# Substitutions in a nanobody against a colicin D immunity domain protein

The target is the colicin D immunity protein domain-containing protein from *Snodgrassella*.

Target sequence: MLKDNEEITISGENLIDALSIIEFFLISFKNITRYYYDNVYPDIDRVGYEKEIARFIDNKHLIQELARLRAILSENFNDELGIDDMDDIERAMEKIKYWEKPGD

Starting nanobody (VHH), numbered sequentially rather than by an antibody scheme: QVQLVESGGGLVQPGGSLRLSCAASGFTFIIIGMTWVRQAPGKGPEWIAVISLGIIEFRTDSTKGRFTISRDNAKNTLYLQMTSLKPEDTALYYCAKVPFKNIDGKIHYRGPGTQVTVSS

This is the structural model for those sequences.
Amino acid sequence: MLKDNEEITISGENLIDALSIIEFFLISFKNITRYYYDNVYPDIDRVGYEKEIARFIDNKHLIQELARLRAILSENFNDELGIDDMDDIERAMEKIKYWEKPGD
Amino acid sequence: QVQLVESGGGLVQPGGSLRLSCAASGFTFIIIGMTWVRQAPGKGPEWIAVISLGIIEFRTDSTKGRFTISRDNAKNTLYLQMTSLKPEDTALYYCAKVPFKNIDGKIHYRGPGTQVTVSS
Repeated sequence: MLKDNEEITISGENLIDALSIIEFFLISFKNITRYYYDNVYPDIDRVGYEKEIARFIDNKHLIQELARLRAILSENFNDELGIDDMDDIERAMEKIKYWEKPGD
Repeated sequence: QVQLVESGGGLVQPGGSLRLSCAASGFTFIIIGMTWVRQAPGKGPEWIAVISLGIIEFRTDSTKGRFTISRDNAKNTLYLQMTSLKPEDTALYYCAKVPFKNIDGKIHYRGPGTQVTVSS
């Protein structure tokens, strides 16, 4: 970890923008889950729940908003390469196990 | 070790098409932005386009609409589809890996390049 990257300063305005993205998706997913568990039980409409989740992800542009969050959070890092040919963020993110289609 | 190896260059007549490939290894391809850069003899490097997280940003107006940048994350391969080629497109074309935070004008690694020559 570069010394510059041990502490990162983010403006309060940019941090609020990041929190706003998180809050919108966090609360919206909780509301969808609560609706389908509280209002469909005991006659659970699992197909309706699955369709609503997929529609929400697509219609609210979750992937694009997560990319914007990534940009906000990474903006002020020093991206110099280490001896392993990675910057500090890249080295950390390499450890994540991403979803892969079954059979891969 | 980061490795980037370009292929698909060659001699082509004006109006022709070429598809360049860049095989990447030694890093987690899907989280990193990639770019194509070209350099003609006696000229500075010219950024063509950057692709990151499915977002494409063209840096050179003269190639916009004629060139298409894409990537295949399953094959760790970056592509440049070139159409309607002109003599001024003659250059060494190389792919490059950009920093995780994707700042304009910065390259972490580049390949050796593949020559494209557009001539009658």

All structures and binding outcomes here come from computation, and none has been measured.

## 1. I30->R and N102->V

The first variant combines I30->R in CDR1 with N102->V in CDR3, and it scores below the starting design. Like the isoleucine, R30 lies against target Y98, and it adds a hydrogen bond to the backbone of target E94. Neither residue at 102 holds a steady contact. Binder V2 and S52 pick up target D85 and R70, respectively, but I31 loses its backbone hydrogen bond to R70 and L53 leaves target A67. Those losses may outweigh the gains.

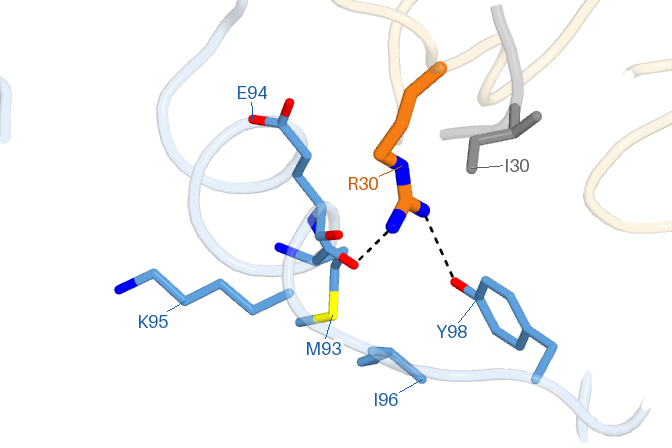
I30->R, with the old binder laid onto the new pose, the old side chain gray, the new one orange, and target M93, E94, K95, I96 and Y98 blue. Only one of the repeated predictions is pictured each time, with dashes for its possible hydrogen bonds; the discussion ignores those that don't recur across predictions.

## 2. S52->L

With S52->L in CDR2, predicted binding is improved. The serine has no lasting partner, whereas the leucine rests against target R70. Arginine has a long aliphatic stem beneath its charge, and covering it plausibly repays the packing that neighboring L53 gives up on target A67 and R70. This variant becomes the incumbent.

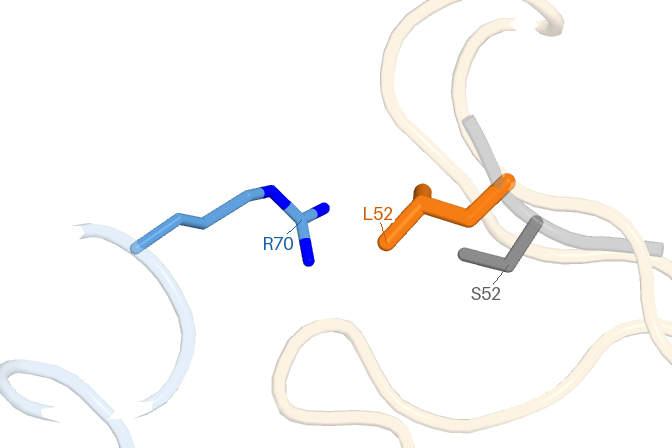
S52->L beside target R70.

## 3. F27->S and K106->S

Making F27->S in CDR1 and K106->S in CDR3 gives a variant far inferior to the incumbent by the score. It cannot be placed reliably on the target, so only the old contacts offer clues. K106 forms a salt bridge with target D79, which serine cannot replace, while F27 only grazes target E90. Either substitution, or both, could be responsible.

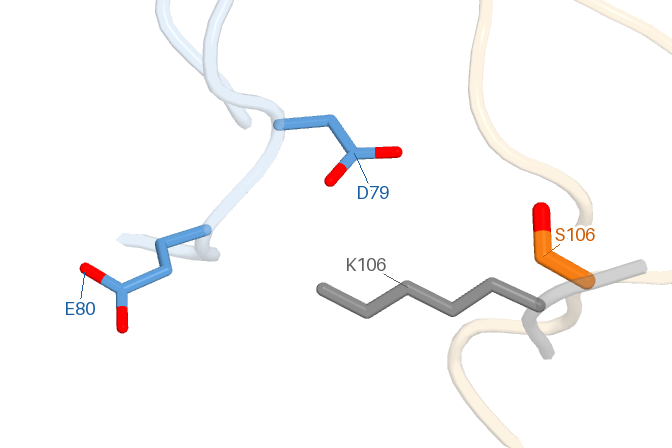
K106->S with target D79 and E80.

## 4. I31->W and L53->I

The pairing of I31->W in CDR1 with L53->I in CDR2 is computed to be strongly unfavorable. W31 keeps the backbone hydrogen bond to target R70, and both packs against and hydrogen-bonds to target Y98, but it lacks the isoleucine's contacts with M93 and E94. The indole may be too bulky to settle there. Position 53 is marginal to the interface before and after, although its share cannot be separated.

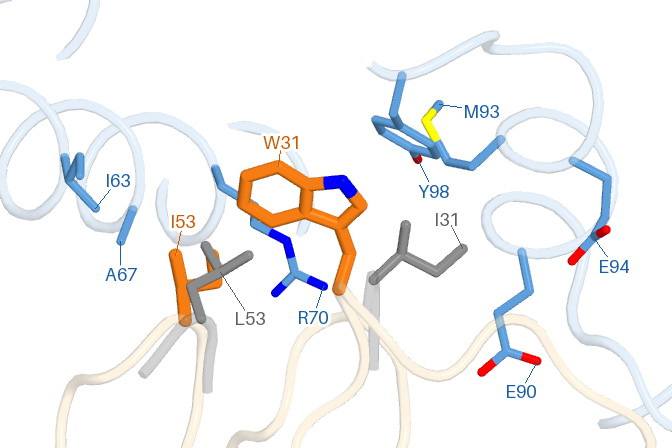
I31->W and L53->I among target residues including A67, R70, M93, E94 and Y98.

## 5. I103->T

Predicted binding is essentially unchanged by I103->T in CDR3. The isoleucine leans on target E75 and the smaller threonine has no steady partner, while binder I31 gains packing on target E90. The E75 contact appears to be worth little, or to be easily offset. The incumbent stays.

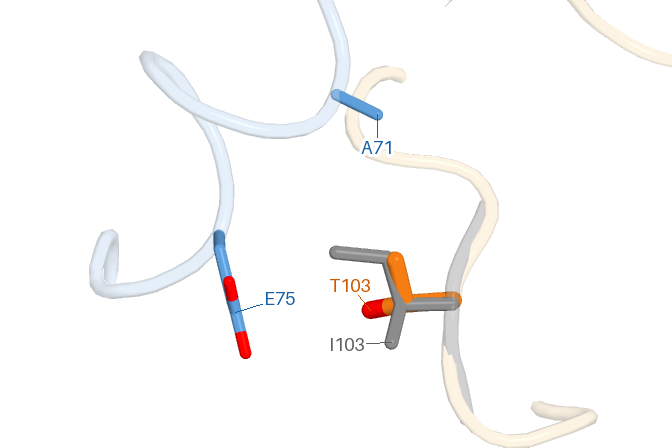
I103->T near target A71 and E75.

## 6. I32->R and H108->V

A variant carrying I32->R in CDR1 and H108->V in CDR3 scores far below the incumbent. No trustworthy pose emerges. In the incumbent, I32 lies against target E90, and H108 hydrogen-bonds to the target backbone at D79 while touching L81 and D87. A valine side chain cannot make that bond, and arginine may be too long for position 32 despite the nearby acid. The two effects are confounded.

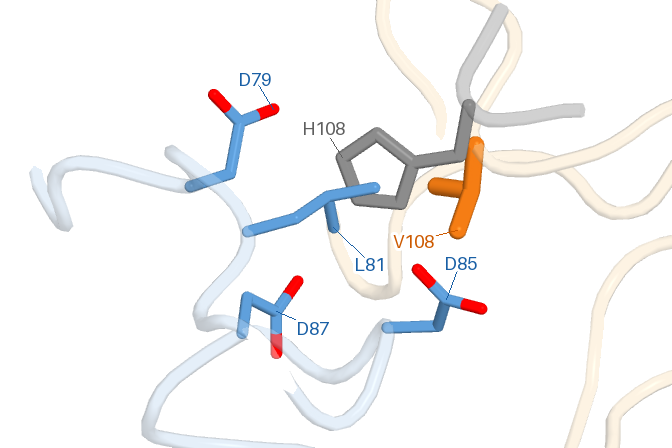
H108->V with target D79, L81, D85 and D87.

## 7. F27->T

On its own, F27->T in CDR1 sharply reduces predicted binding. The direct loss is only a glancing contact with target E90. Elsewhere, binder V2 gains a backbone hydrogen bond to target D85, but I31 loses its bond to target R70, and I32 and I55 come away from target E90 and Q64. An aromatic residue at 27 often supports CDR1 from within, so the likely cost is a less well positioned loop.

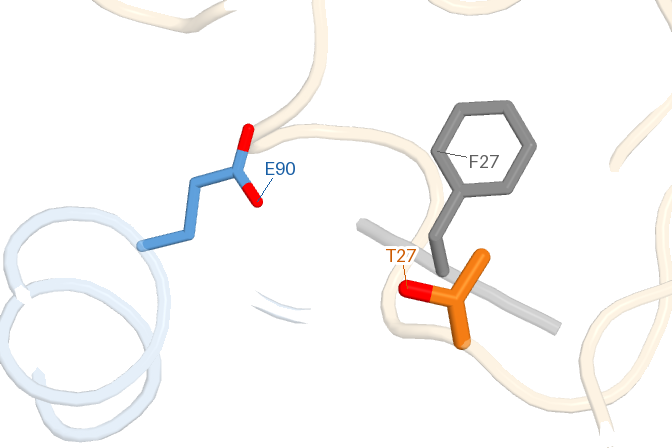
F27->T near target E90.

## 8. I103->N

The CDR3 substitution I103->N scores about level with the incumbent and is not kept. Like threonine, asparagine gives up the packing on target E75 and finds no stable replacement. This supports the idea that position 103 does not need a hydrophobic side chain.

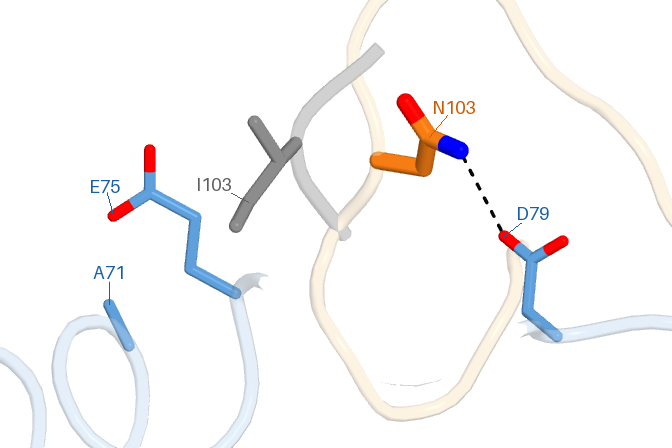
I103->N with target A71, E75 and D79.

## 9. F58->P and N102->G

Together, F58->P in CDR2 and N102->G in CDR3 are computed to be roughly neutral. Neither position engages the target steadily, before or after. Proline restricts a backbone and glycine loosens it, yet the modelled contacts are undisturbed. The incumbent is retained.

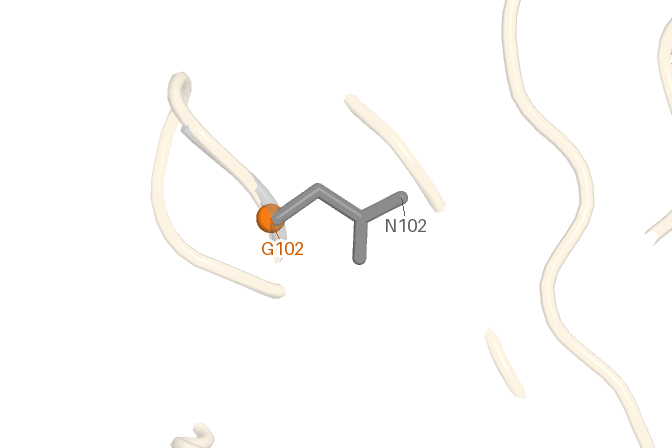
N102->G, with no target residue close enough to be drawn.

## 10. F100->M

With F100->M in CDR3, the variant scores far below the incumbent. F100 nestles among target R70, S74, I89, E90 and M93, and its backbone hydrogen-bonds to R70 and D87. Methionine preserves most of the packing but loses S74 and the backbone bonds. A rigid ring probably fills this site in a way that also seats the main chain, which a flexible hydrophobe does not reproduce.

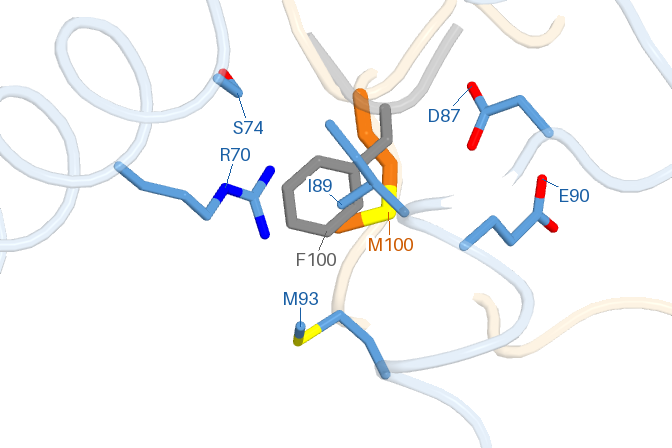
F100->M amid target R70, S74, D87, I89, E90 and M93.

## 11. F100->D

At the same position, F100->D greatly reduces predicted binding. The complex has no dependable pose from which to read new contacts. Aspartate would put a small, charged group against nonpolar target I89 and M93 and near acidic D87 and E90, so lost packing and charge repulsion are both reasonable explanations.

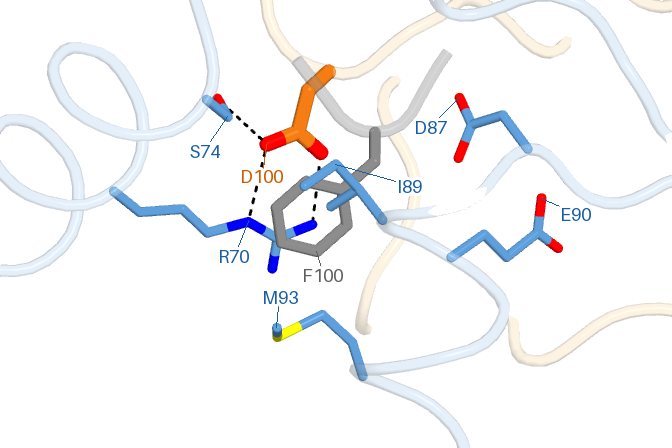
F100->D with target R70, S74, D87, I89, E90 and M93.

## 12. F100->W and I103->T

The CDR3 pair F100->W and I103->T is superior to the incumbent by the score. W100 retains the backbone hydrogen bonds to target R70 and D87 and packs on the same residues as phenylalanine. T103 has no steady contact, and neither it nor binder K101 now packs on target E75.

Because I103->T alone is neutral in the same background, the tryptophan is the likely source of the gain, perhaps because its larger ring fills the site more completely. Both substitutions are carried forward.

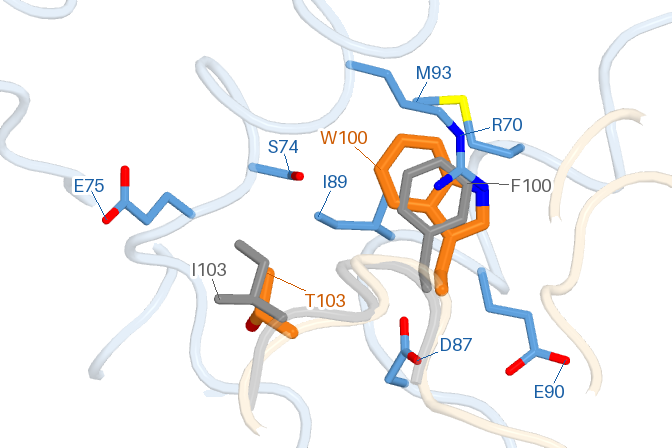
F100->W and I103->T with target R70, S74, E75, D87, I89, E90 and M93.

## 13. L53->F

In CDR2, L53->F leaves predicted binding about the same. The leucine only brushes target I63, A67 and R70, while phenylalanine settles against R70. Binder L52 and W100 already cover that arginine, which may be why further packing adds little. Leucine stays.

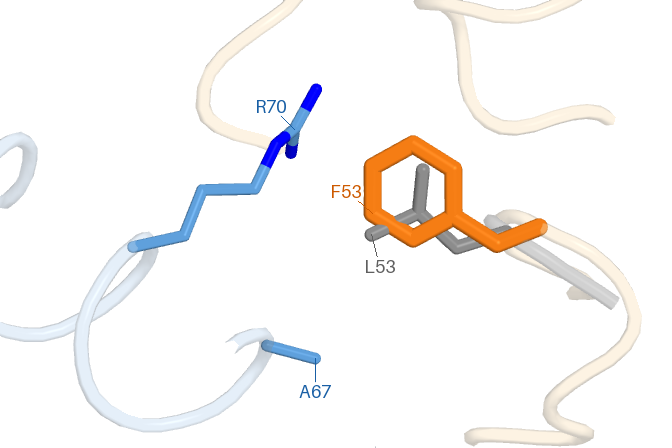
L53->F beside target A67 and R70.

## 14. I31->V and Y109->L

Combining I31->V in CDR1 with Y109->L in CDR3 is computed to be highly unfavorable. V31 keeps the backbone bond to target R70 and the contact with Y98 but falls short of M93 and E94. L109 still rests on target L81 and D85, without a hydroxyl to hydrogen-bond to D85. Binder L52 also leaves target R70, and new contacts from binder V2, T28 and K101 evidently do not compensate. Each substitution removes something, so neither can be singled out.

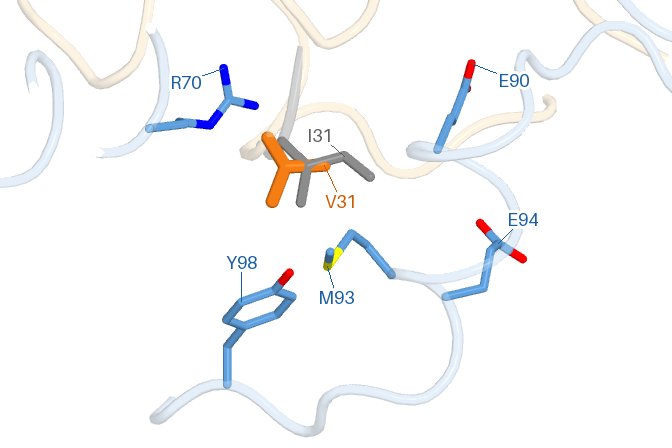
I31->V with target R70, E90, M93, E94 and Y98.

## 15. I30->Q and D104->P

With I30->Q in CDR1 and D104->P in CDR3, the variant scores above the incumbent and replaces it. The contacts do not explain this: Q30 only skims target Y98, where isoleucine packs, and position 104 has no steady partner either way. Proline might stiffen the loop, removing an aspartate might ease repulsion from an acidic surface, or glutamine might suit an exposed edge, but none of these is tested separately.

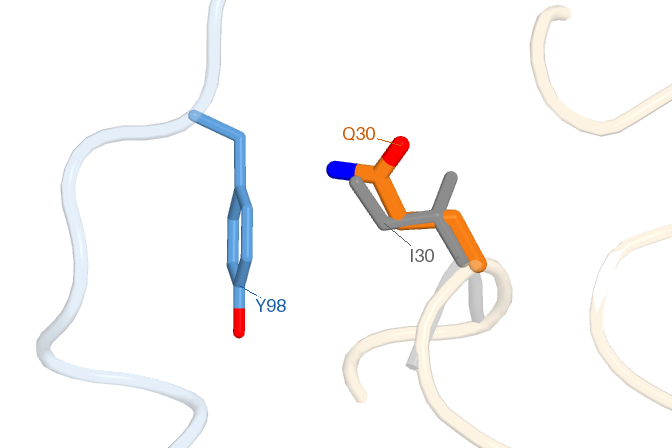
I30->Q next to target Y98.

## 16. W100->V and H108->F

Predicted binding is severely reduced when CDR3 takes both W100->V and H108->F. The pose is too uncertain to interpret. Valine is much smaller than the indole that spans target R70, S74, I89, E90 and M93, and phenylalanine lacks the ring nitrogen needed to bond to the backbone of target D79. Both changes may contribute.

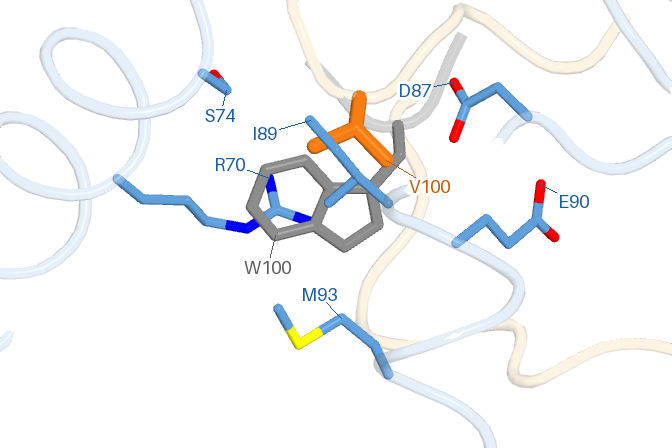
W100->V with target R70, S74, D87, I89, E90 and M93.

## 17. H108->N

The single CDR3 substitution H108->N is inferior to the incumbent by the score. Asparagine still touches target L81 but loses the hydrogen bond to the D79 backbone and the packing on D87. Binder W100 also loses its backbone bond to target D87, and I31 leaves target M93, although T28 gains a bond to target E94. Polarity alone seems insufficient without histidine's reach and shape.

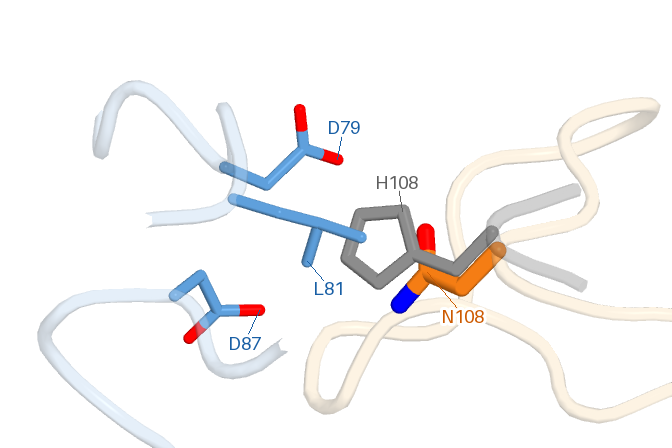
H108->N near target D79, L81 and D87.

## 18. H108->V

Tried alone, H108->V scores below the incumbent. Of the histidine's target partners, valine keeps only L81, and binder Y109 slips off that same residue. The bond from binder T28 to target E94 appears again without rescuing the result. This suggests that H108->V accounts for part of the drop in variant 6, though the background differs.

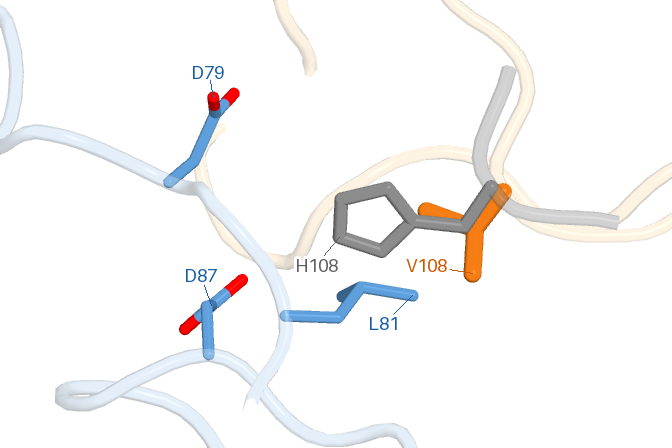
H108->V beside target D79, L81 and D87.

## 19. L52->Q and H108->F

A variant with L52->Q in CDR2 and H108->F in CDR3 scores far below the incumbent. Q52 hardly reaches target R70, and binder L53 packs there instead. F108 lies against target D79 and L81 but has neither the backbone hydrogen bond nor the D87 contact. Earlier variants suggest that both positions matter, and the cost cannot be divided between them.

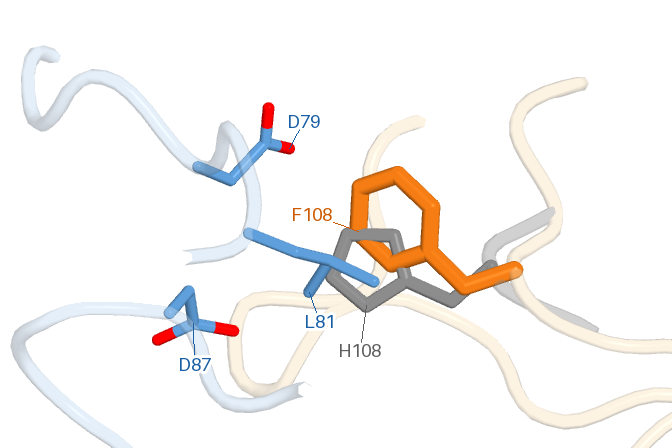
H108->F with target D79, L81 and D87.

## The final design and what the target favors

The best design is variant 15, which carries I30->Q, S52->L, F100->W, I103->T and D104->P. It scores far above the starting design, and its interface is predicted with confidence.

Final sequence: QVQLVESGGGLVQPGGSLRLSCAASGFTFQIIGMTWVRQAPGKGPEWIAVILLGIIEFRTDSTKGRFTISRDNAKNTLYLQMTSLKPEDTALYYCAKVPWKNTPGKIHYRGPGTQVTVSS

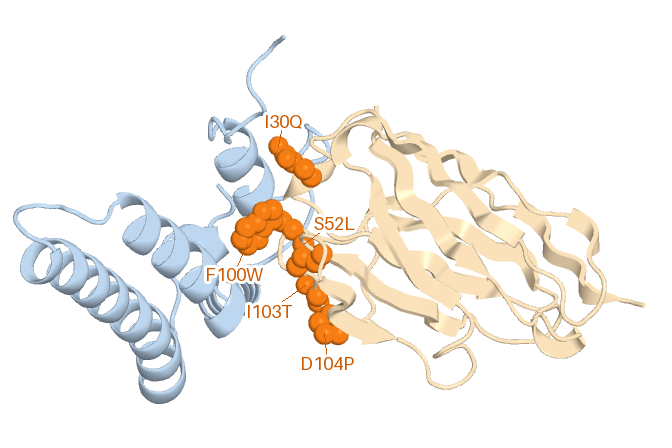
The whole final complex, with the target pale blue, the binder pale orange and the side chains that differ from the start as orange spheres.

The predictions favor a large aromatic residue at binder position 100, packed among target R70, S74, I89, E90 and M93, with its backbone bonded to R70 and D87. Tryptophan appears best of those tried, while methionine and aspartate are strongly disfavored.

Around that anchor, they favor basic and hydrogen-bonding side chains facing the target's acidic surface. In the final model, K97 pairs with target E90 and K106 with target D79 and E80, while K101 bonds to the target backbone at E75 and F77, and Y109 to target D85. None of these is varied alone. The evidence is firmer for H108, whose bond to the D79 backbone no tested replacement reproduces.

In the other loops, the preferred residues are isoleucine at 31 and 32, although these are changed only in paired substitutions, leucine at 52 against target R70, and phenylalanine at 27, probably as a support for CDR1. Binder positions 53, 58, 102 and 103 each tolerate some change, even though T103 hydrogen-bonds to target D79 in the final model. The changes to avoid, by these predictions, are removing the rings at 27 or 100, replacing H108, and trading backbone hydrogen bonds for extra contacts at the rim.